# Design review: an antibody Fv against RsfS

The target is ribosomal silencing factor RsfS: MKGKNDLELEKEVSSIVNIIEDKKGQDIKVYDMRGRSPFFDYSILCTGSSSRNIEAIASDIKKSLTNIRNVEGLEECNWVLIDGGDIIVSVFSKDAREYYQLDAFYSGVNGNQTEEEID

The starting Fv is: VH: QITLKESGPTLVKPTQTLTLTCSFSGFSLDTNRVAVGWIRQPPGKALEWLALIYSFDYTVHTTSLKTRLTISKDTSKNQVVLTMTNMDPVDTATYYCARSNLLPVFNPRAFDIWGQGTTVTVSS VL: ELVLTQPPSVSAAPGQKVTISCSGSSSKIANMLVSWYQQLPGTAPKLLIYDNKKRPSGIPDRFSGSKSGTSATLGITGLQTGDEADYYCGTSGGYNTVGVFGGGTELTVL

Structure prediction before any mutation:
């Protein structure tokens, strides 16, 4: 446990999901990695409809996160990775999301889940 | 100082099983966000990606050799082991192990540190 | 299945610039992180470029990488005789995705 208030962390995750929804991001998945990863608590994935939509979603998320360590703008791959420390956010194009298969990775690589995933 | 070194037999006969060991130092598969992979290169030919193992026991093998390859780790010894069954003369190659750093979401980036390679000849 | 195609050879004189292409057999390369490796004769490969265009520490800036559409490019300026080597592009794989290397390009420095 990283010693953070779980309620505060979950509120930050909900705020990010609302930003994505407001910007018409699609197929939002929240993966709770607490107890499964020593490096972060949540991974949030979403799909943008265009490069402009991906950039708009990413820009607003960057304003919302309180502790940004790094932003990887993978424009050639249509994947923006925002490292907020405890919360990692990936904004994908549809094609990039299908290629990298992070949804399957988070669901399948750790078969011993202690919490239900959010659809 | 990060190093990797391949070891194993230099000559095997057709049909035998090859076991290669990658011994490394300067990182740990249990505590670092890394993966270790195997790549081979037949004489005068291109590099061929074989397999990758993550710190959390996930493995990936090249499709054409999937039924012949096993990759495993022994974290207490800082070793990764590649086993390849039913060796054939076409498998004659230099075999490399290499390290890959992972993105925060565990996707591999590139092989940033390579071993020196070990040459394996498959001949009767 | 993804195939990465490179020219089999390129040549240029010392001091000149050369580019080496890496073309994907499908549009999937647009979604990939491409790396470039140098293999000097009789040695193990060495990473030159990762994440399409980033240089690891110790790689001089006369080596550059880019990616556009379905093609990636390695650029080498100020060629030196010590640059004579084989050059490979590659992808690193991932969950349910195998890595791939290109066929390699032999650079001759005249």
């Amino acid at each position: 446990m990283k010693g953070k208030n779980d309620l505060e962390l979950e509120k930050e995750v909900s705020s990010i999901v609302n930003i994505i929804e407001d910007k018409k991001g699609q197929d939002i998945k929240v993966y709770d990695m607490r107890g499964r990863s020593p490096f972060f608590d949540y991974s949030i994935l979403c799909t943008g409809s265009s490069s402009r939509n991906i950039e708009a979603i990413a820009s607003d998320i960057k304003k919302s996160l309180t502790n940004i360590r790094n932003v990887e703008g993978l424009e050639e791959c249509n994947w923006v990775l925002i490292d907020g420390g405890d919360i990692i956010v990936s904004v994908f194009s549809k094609d990039a999301r299908e290629y990298y298969q992070l949804d399957a990775f988070y669901s399948g690589v750790n078969g011993n889940q202690t919490e239900e995933e959010i659809d | 100082q990060i190093t990797l070194k391949e070891s194993g037999p230099t000559l095997v006969k057709p049909t035998q099983t090859l076991t290669l060991t990658c011994s490394f130092s300067g990182f740990s598969l249990d505590t670092n966000r890394v993966a270790v992979g195997w790549i081979r290169q037949p004489p005068g030919k291109a590099l061929e990606w074989l397999a990758l193992i993550y710190s959390f026991d996930y493995t990936v093998h090249t499709t054409s050799l999937k039924t012949r390859l096993t990759i495993s780790k022994d974290t207490s010894k800082n070793q990764v082991v590649l086993t390849m069954t039913n060796m054939d003369p076409v498998d004659t190659a230099t075999y490399y192990c290499a390290r890959s750093n992972l993105l925060p979401v565990f996707n591999p980036r590139a092989f940033d540190i390579w071993g020196q390679g070990t040459t394996v000849t498959v001949s009767s | 299945e993804l195939v990465l195609t490179q020219p089999p050879s390129v040549s240029a004189a010392p001091g000149q610039k050369v580019t080496i292409s890496c073309s994907g057999s499908s549009s999937k390369i647009a979604n990939m992180l491409v790396s470039w490796y140098q293999q000097l004769p009789g040695t193990a490969p060495k990473l030159l470029i990762y994440d399409n265009k980033k240089r690891p520490s110790g790689i001089p800036d006369r080596f550059s990488g880019s990616k556009s559409g379905t093609s990636a490019t390695l650029g080498i300026t100020g060629l030196q005789t010590g640059d004579e080597a084989d050059y490979y592009c590659g992808t690193s794989g991932g969950y349910n995705t195998v890595g791939v290397f290109g066929g390699g390009t032999e650079l001759t420095v005249l």

All structures and effects on binding here are a computational model's best guesses, and none has been measured.

## CDR-H3 and the surrounding loops

Consider H:V105->G together with L:N31->R, made on the starting Fv as the first template. (H: and L: mark the binder's heavy and light chains, target residues have no prefix, and each chain is numbered sequentially.) In CDR-H3, H:V105 rests on a hydrophobic patch formed by W79, L81, I88 and L102. In CDR-L1, L:N31 lies against D95 and A96 and makes a backbone hydrogen bond to Y100.

Predicted affinity is sharply lowered, and the template stands. The model cannot place this variant on the target with confidence, so there are no new contacts to read. Glycine removes a nonpolar side chain and may loosen the loop, while arginine brings length and charge up against a target helix. This variant alone cannot say which does the damage.

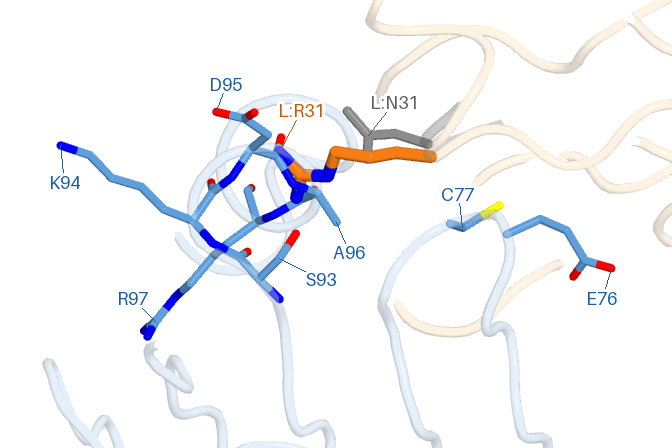
L:N31->R, laid onto the template's pose near S93, D95 and A96, with the old side chain in gray, the new one in orange and target residues in blue. In every panel, a dashed line is a polar contact in that particular model; some don't hold up in repeat predictions, and the text doesn't count them.

L:T97->V replaces a hydroxyl with a methyl group in CDR-L3, where the threonine touches Y99. If this change is applied, binding is expected to stay about flat, and the template keeps its threonine. The valine has no stable contact with the target. Since giving up Y99 costs nothing evident, the threonine's contact is probably worth little.

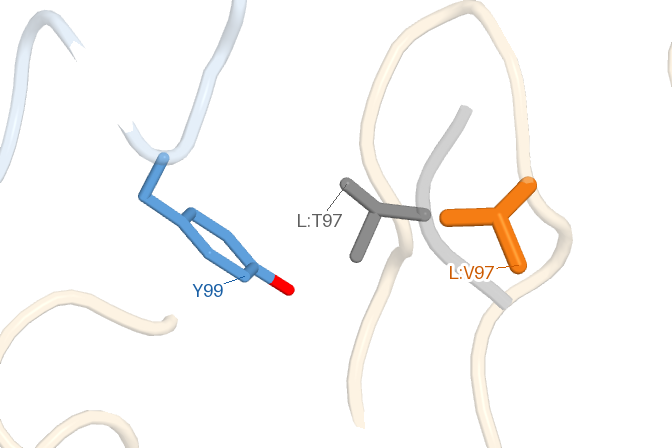
L:T97->V, shown with target Y99.

H:R33->G removes the CDR-H1 side chain that lies against F39. In the prediction, this makes the Fv bind the target worse, so the arginine stays. No reliable pose emerges for the variant. The long arginine side chain may provide useful cover for the F39 ring, or glycine may leave the loop too flexible.

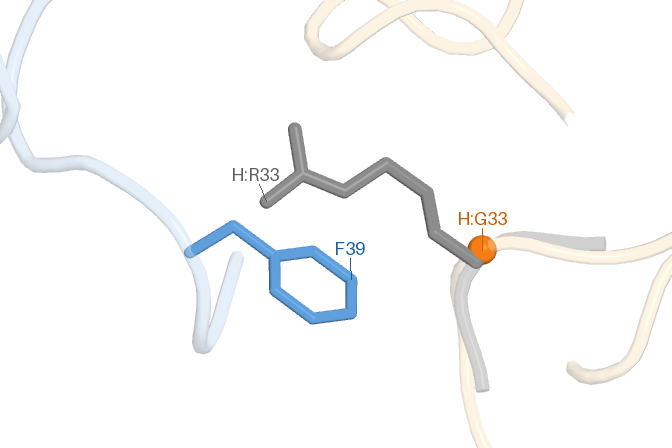
H:R33->G, shown with target F39.

## CDR-L1 and the helix around A96

L:N31->L puts a nonpolar side chain of similar size in place of the asparagine that touches D95 and A96 and has the backbone hydrogen bond to Y100. The model estimates that this boosts binding greatly, and the variant becomes the template.

The leucine keeps those contacts, including the hydrogen bond, and also reaches N78 and Y99. The likely reason for the gain is that a branched hydrocarbon fits against the Y99 ring and the A96 methyl group without the cost of pulling a polar amide out of water.

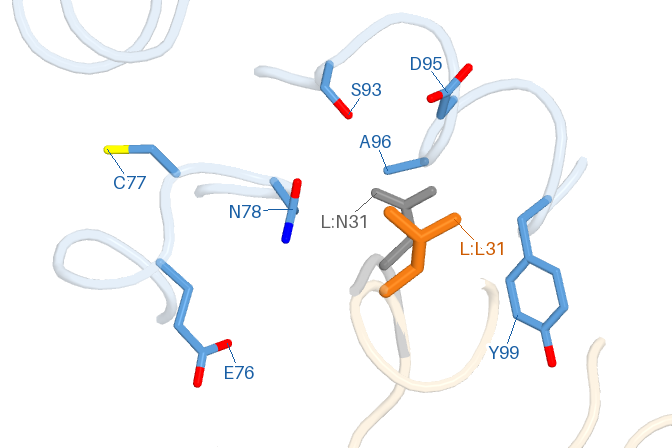
L:N31->L among target N78, D95, A96 and Y99.

L:L31->R exchanges that leucine, with its packing against N78, D95, A96 and Y99, for a long, positively charged residue. The variant is predicted to bind far worse, and the template is unchanged.

The model finds no convincing bound arrangement. Although the acidic D95 is close by, the site seems to reward compact nonpolar packing more than an opposite charge. Arginine here could also be enough to explain the first variant, which leaves the cost of H:V105->G unknown.

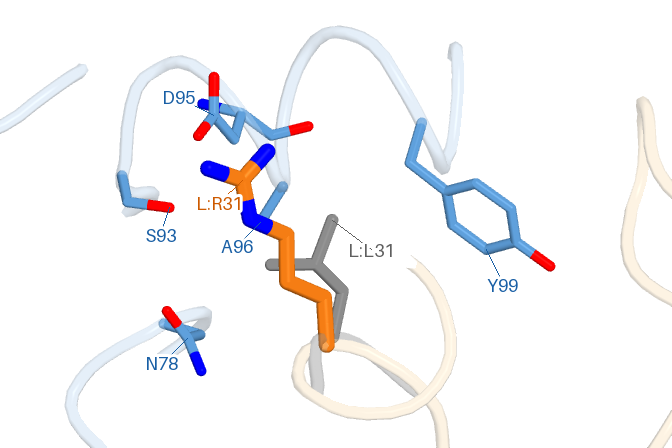
L:L31->R, laid onto the template's pose beside target N78, D95, A96 and Y99.

Another variant pairs L:L31->R with L:V34->F. The leucine sits against the helix as before, while L:V34, further along CDR-L1, has no consistent contact with the target. Introduced into the template, the pair produces a large loss in computed binding, and neither change is kept.

Again the pose is uncertain. The phenylalanine evidently does not rescue the arginine, but its own effect cannot be read beside a change that is already so costly.

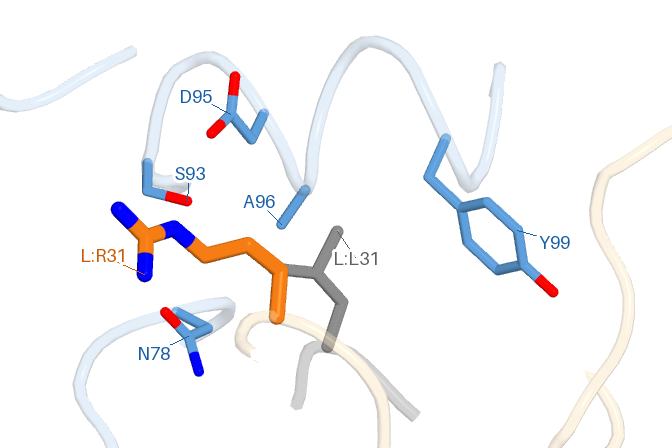
L:L31->R in the paired variant, shown with target N78, D95, A96 and Y99.

## CDR-L3 and CDR-H3 on the aromatic surface

Consider L:T97->Y. In the current template, which carries L:L31, the threonine makes no lasting contact with the target. Relative to that template, predicted affinity is raised, and the tyrosine is carried forward.

The new ring packs against Y99 and Y100. Reach probably explains the series at this position: threonine and valine are short and roughly interchangeable, whereas tyrosine can span the gap and offer a broad surface to the target's own rings.

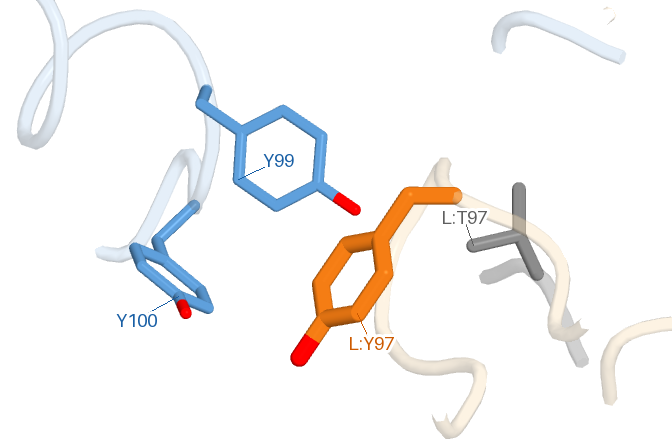
L:T97->Y beside target Y99 and Y100.

H:N107->L comes with L:Y97->V. The asparagine, in CDR-H3, touches W79, and the tyrosine lies on Y99 and Y100. If both changes are applied, modelled binding goes down, so the template keeps both residues.

H:L107 retains W79 and adds Y100, but L:V97 no longer holds onto the target. Nearby, H:L103 trades W79 for E72, and L:Y95 trades A104 for L102. Given the earlier variants at L:97, losing the tyrosine is a plausible cause. Whether H:N107->L would help or hurt alone remains open.

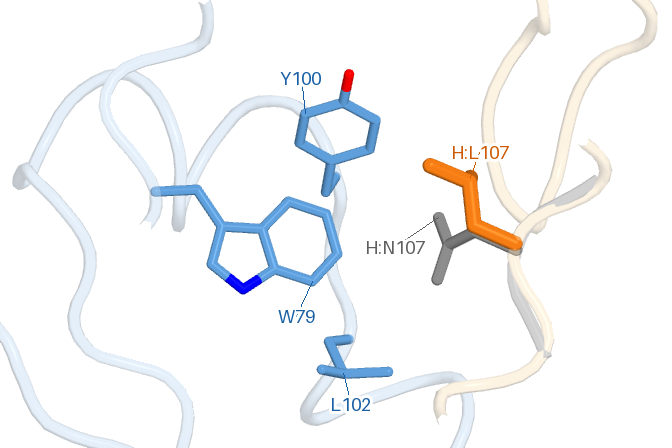
H:N107->L, shown with target W79, Y100 and L102.

H:V105->S and H:F106->Y bring hydroxyl groups to adjacent positions in CDR-H3. The valine contacts W79, L81, I88 and L102, and the phenylalanine sits among S37, F39, F40 and F105. Together the changes make the Fv bind better in the prediction, and this variant becomes the template.

H:S105 keeps only L81 from the hydrophobic patch but gains a backbone hydrogen bond to the target's Y106. The binder's H:Y106 preserves the ring's packing and adds a hydrogen bond to S37. The new polar contacts may outweigh the lost packing, or the smaller serine may let the loop settle more comfortably. Neither change is tested alone, so the credit belongs to the pair.

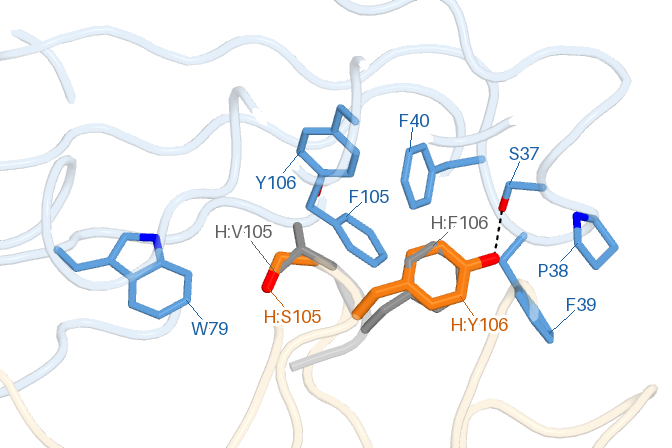
H:V105->S and H:F106->Y, shown with target S37, F39, F40, W79, F105 and Y106.

## CDR-H2 and CDR-H3 around F39 and F105

H:D57->F is combined with the reversal H:Y106->F. The aspartate, in CDR-H2, has no regular partner on the target, while the tyrosine hydrogen-bonds to S37 and packs with S37, F39, F40 and F105. The model estimates that the pair diminishes binding, and it is set aside.

H:F106 keeps the packing but loses the hydrogen bond. H:F57 reaches M33, F105 and V109, and the pose shifts, with the neighbouring H:F56 leaving R36, F105 and V109 for P38 and F39. The added ring thus appears largely to take over surface that was already covered. That displacement, the missing hydroxyl or both could account for the loss.

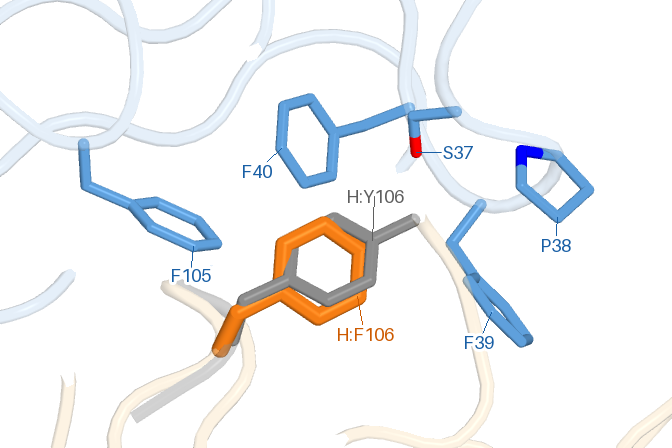
H:Y106->F among target S37, P38, F39, F40 and F105.

H:F56->L and H:P104->R alter the same loops. In the template, the phenylalanine covers M33, R36, F105 and V109, and the proline rests on L81 and D83. This variant is expected to bind far worse, and the template stays.

The leucine only grazes R36 and F105. The arginine forms a salt bridge with D83 and hydrogen bonds to the backbone of F39 and G85, but it also approaches the positive charge of R69. The Fv shifts, H:L103 and H:S105 both leave L81, and H:Y58 loses its hydrogen bond to the F105 backbone. The new polar contacts apparently cannot repay the lost packing, and the loop may miss proline's rigidity. The share due to each change is unresolved.

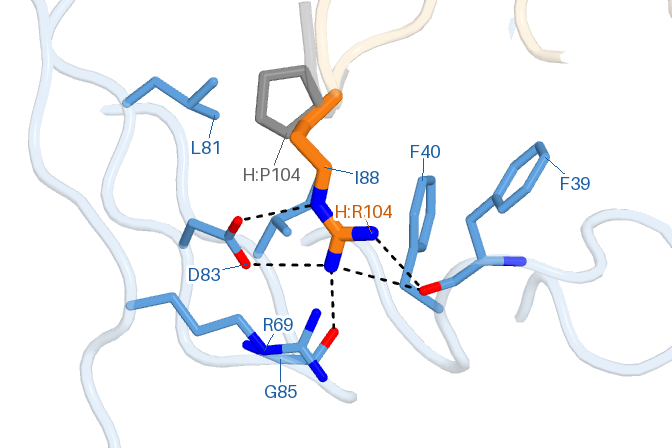
H:P104->R, shown with target F39, R69, L81, D83 and G85.

H:S105->L puts a larger, nonpolar residue where serine touches L81 and makes its backbone hydrogen bond to target Y106. Introduced into the template, it produces a large loss in predicted binding, so serine is retained.

The leucine lies against F39 and F40 in a shifted pose, and does not return to the patch that valine occupied. H:R33 gains a hydrogen bond to the F39 backbone and L:K28 meets Y99, but H:L103 loses W79, H:F56 loses R36, and the bond from H:Y58 to F105 breaks. Since both valine and serine are accommodated here, size or shape is a likelier problem than hydrophobicity.

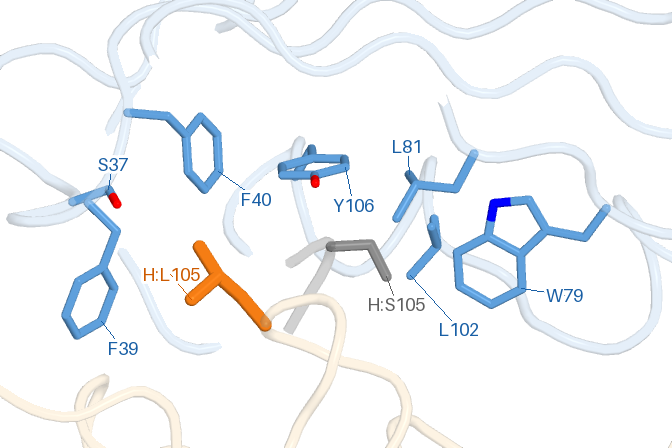
H:S105->L, shown with target F39, F40, W79, L81, L102 and Y106.

## CDR-L3, CDR-H2 and CDR-L2

Consider L:Y95->A, which removes the CDR-L3 ring lying across A104 and F105. Computed affinity is lowered relative to the template, and the tyrosine stays.

Alanine still touches F105 but no longer reaches A104. The hydrogen bonds from L:N96 to Q101 and from H:Y58 to the F105 backbone also disappear. This suggests that the ring both covers the target helix and steadies neighbouring contacts from both chains.

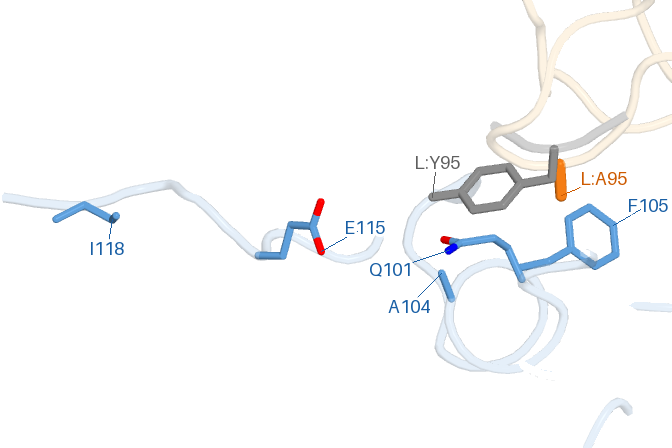
L:Y95->A beside target Q101, A104 and F105.

H:V60->I lengthens a CDR-H2 side chain that only brushes E115. With this change applied, binding is predicted to stay about level, and the template keeps valine. The isoleucine finds no persistent contact, so the position probably lies too far out for an extra carbon to matter.

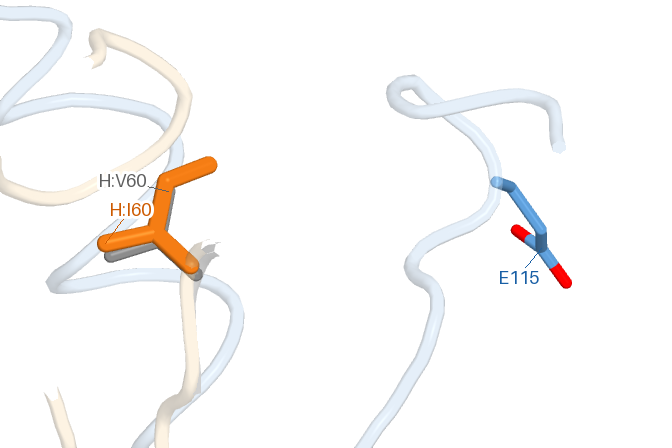
H:V60->I, shown with target E115.

L:K54->H replaces the CDR-L2 lysine that forms a salt bridge with E72. As modelled, the change leaves the Fv binding much as before, and it is not adopted.

Histidine makes no dependable contact with the target. Elsewhere, L:L33 gains C77 and L:L31 loses N78. The salt bridge seems to contribute little, as is common for charge pairs exposed to water, though the small rearrangements may mask a cost.

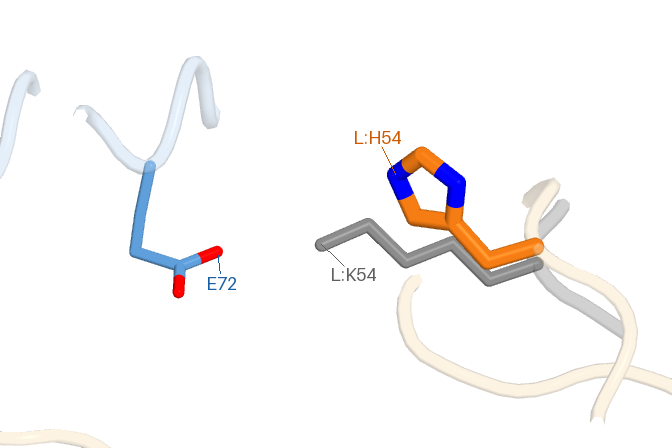
L:K54->H, shown with target E72.

## The interface as a whole

The highest-ranked design carries L:N31->L, L:T97->Y, H:V105->S and H:F106->Y. It is predicted to bind far better than the starting Fv, and its interface is modelled with confidence.

Its sequence is: VH: QITLKESGPTLVKPTQTLTLTCSFSGFSLDTNRVAVGWIRQPPGKALEWLALIYSFDYTVHTTSLKTRLTISKDTSKNQVVLTMTNMDPVDTATYYCARSNLLPSYNPRAFDIWGQGTTVTVSS VL: ELVLTQPPSVSAAPGQKVTISCSGSSSKIALMLVSWYQQLPGTAPKLLIYDNKKRPSGIPDRFSGSKSGTSATLGITGLQTGDEADYYCGTSGGYNYVGVFGGGTELTVL

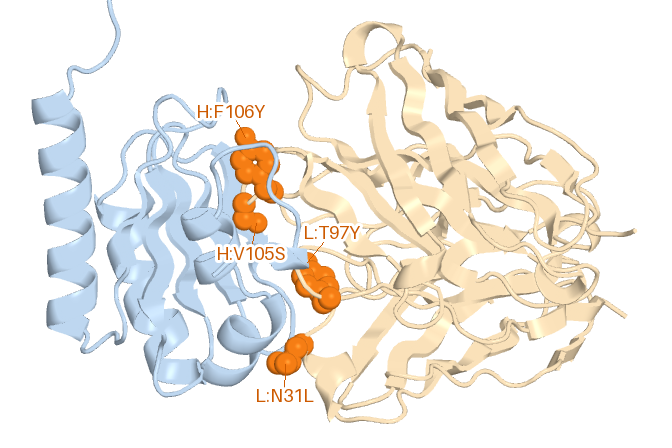
The whole final complex, with the target in pale blue, the binder in pale orange and the side chains that differ from the start as orange spheres.

The predictions favor a binder that covers the target's aromatic residues with side chains of matching size. On the light chain, that means leucine at L:31 against A96 and Y99, a ring at L:97 that reaches Y99 and Y100, and the tyrosine at L:95 over A104 and F105. Each preference is supported by a single change, as is keeping H:R33 against F39.

In CDR-H3, they favor a small residue at H:105 together with tyrosine at H:106, which packs among F39, F40 and F105 while hydrogen-bonding to S37. They also favor keeping the H:F56 ring on F105 and V109, and H:P104 on L81. The evidence for H:56, H:104 and H:106 comes only from paired changes.

The predictions argue against arginine at L:31, leucine at H:105, and cutting back H:R33 or L:Y95. New contacts deserve caution when they move the Fv off its existing packing on W79, L81 or F105, since every variant with such a shift has weaker predicted binding. H:60 and L:54 tolerate the changes tried, but those changes offer no predicted gain.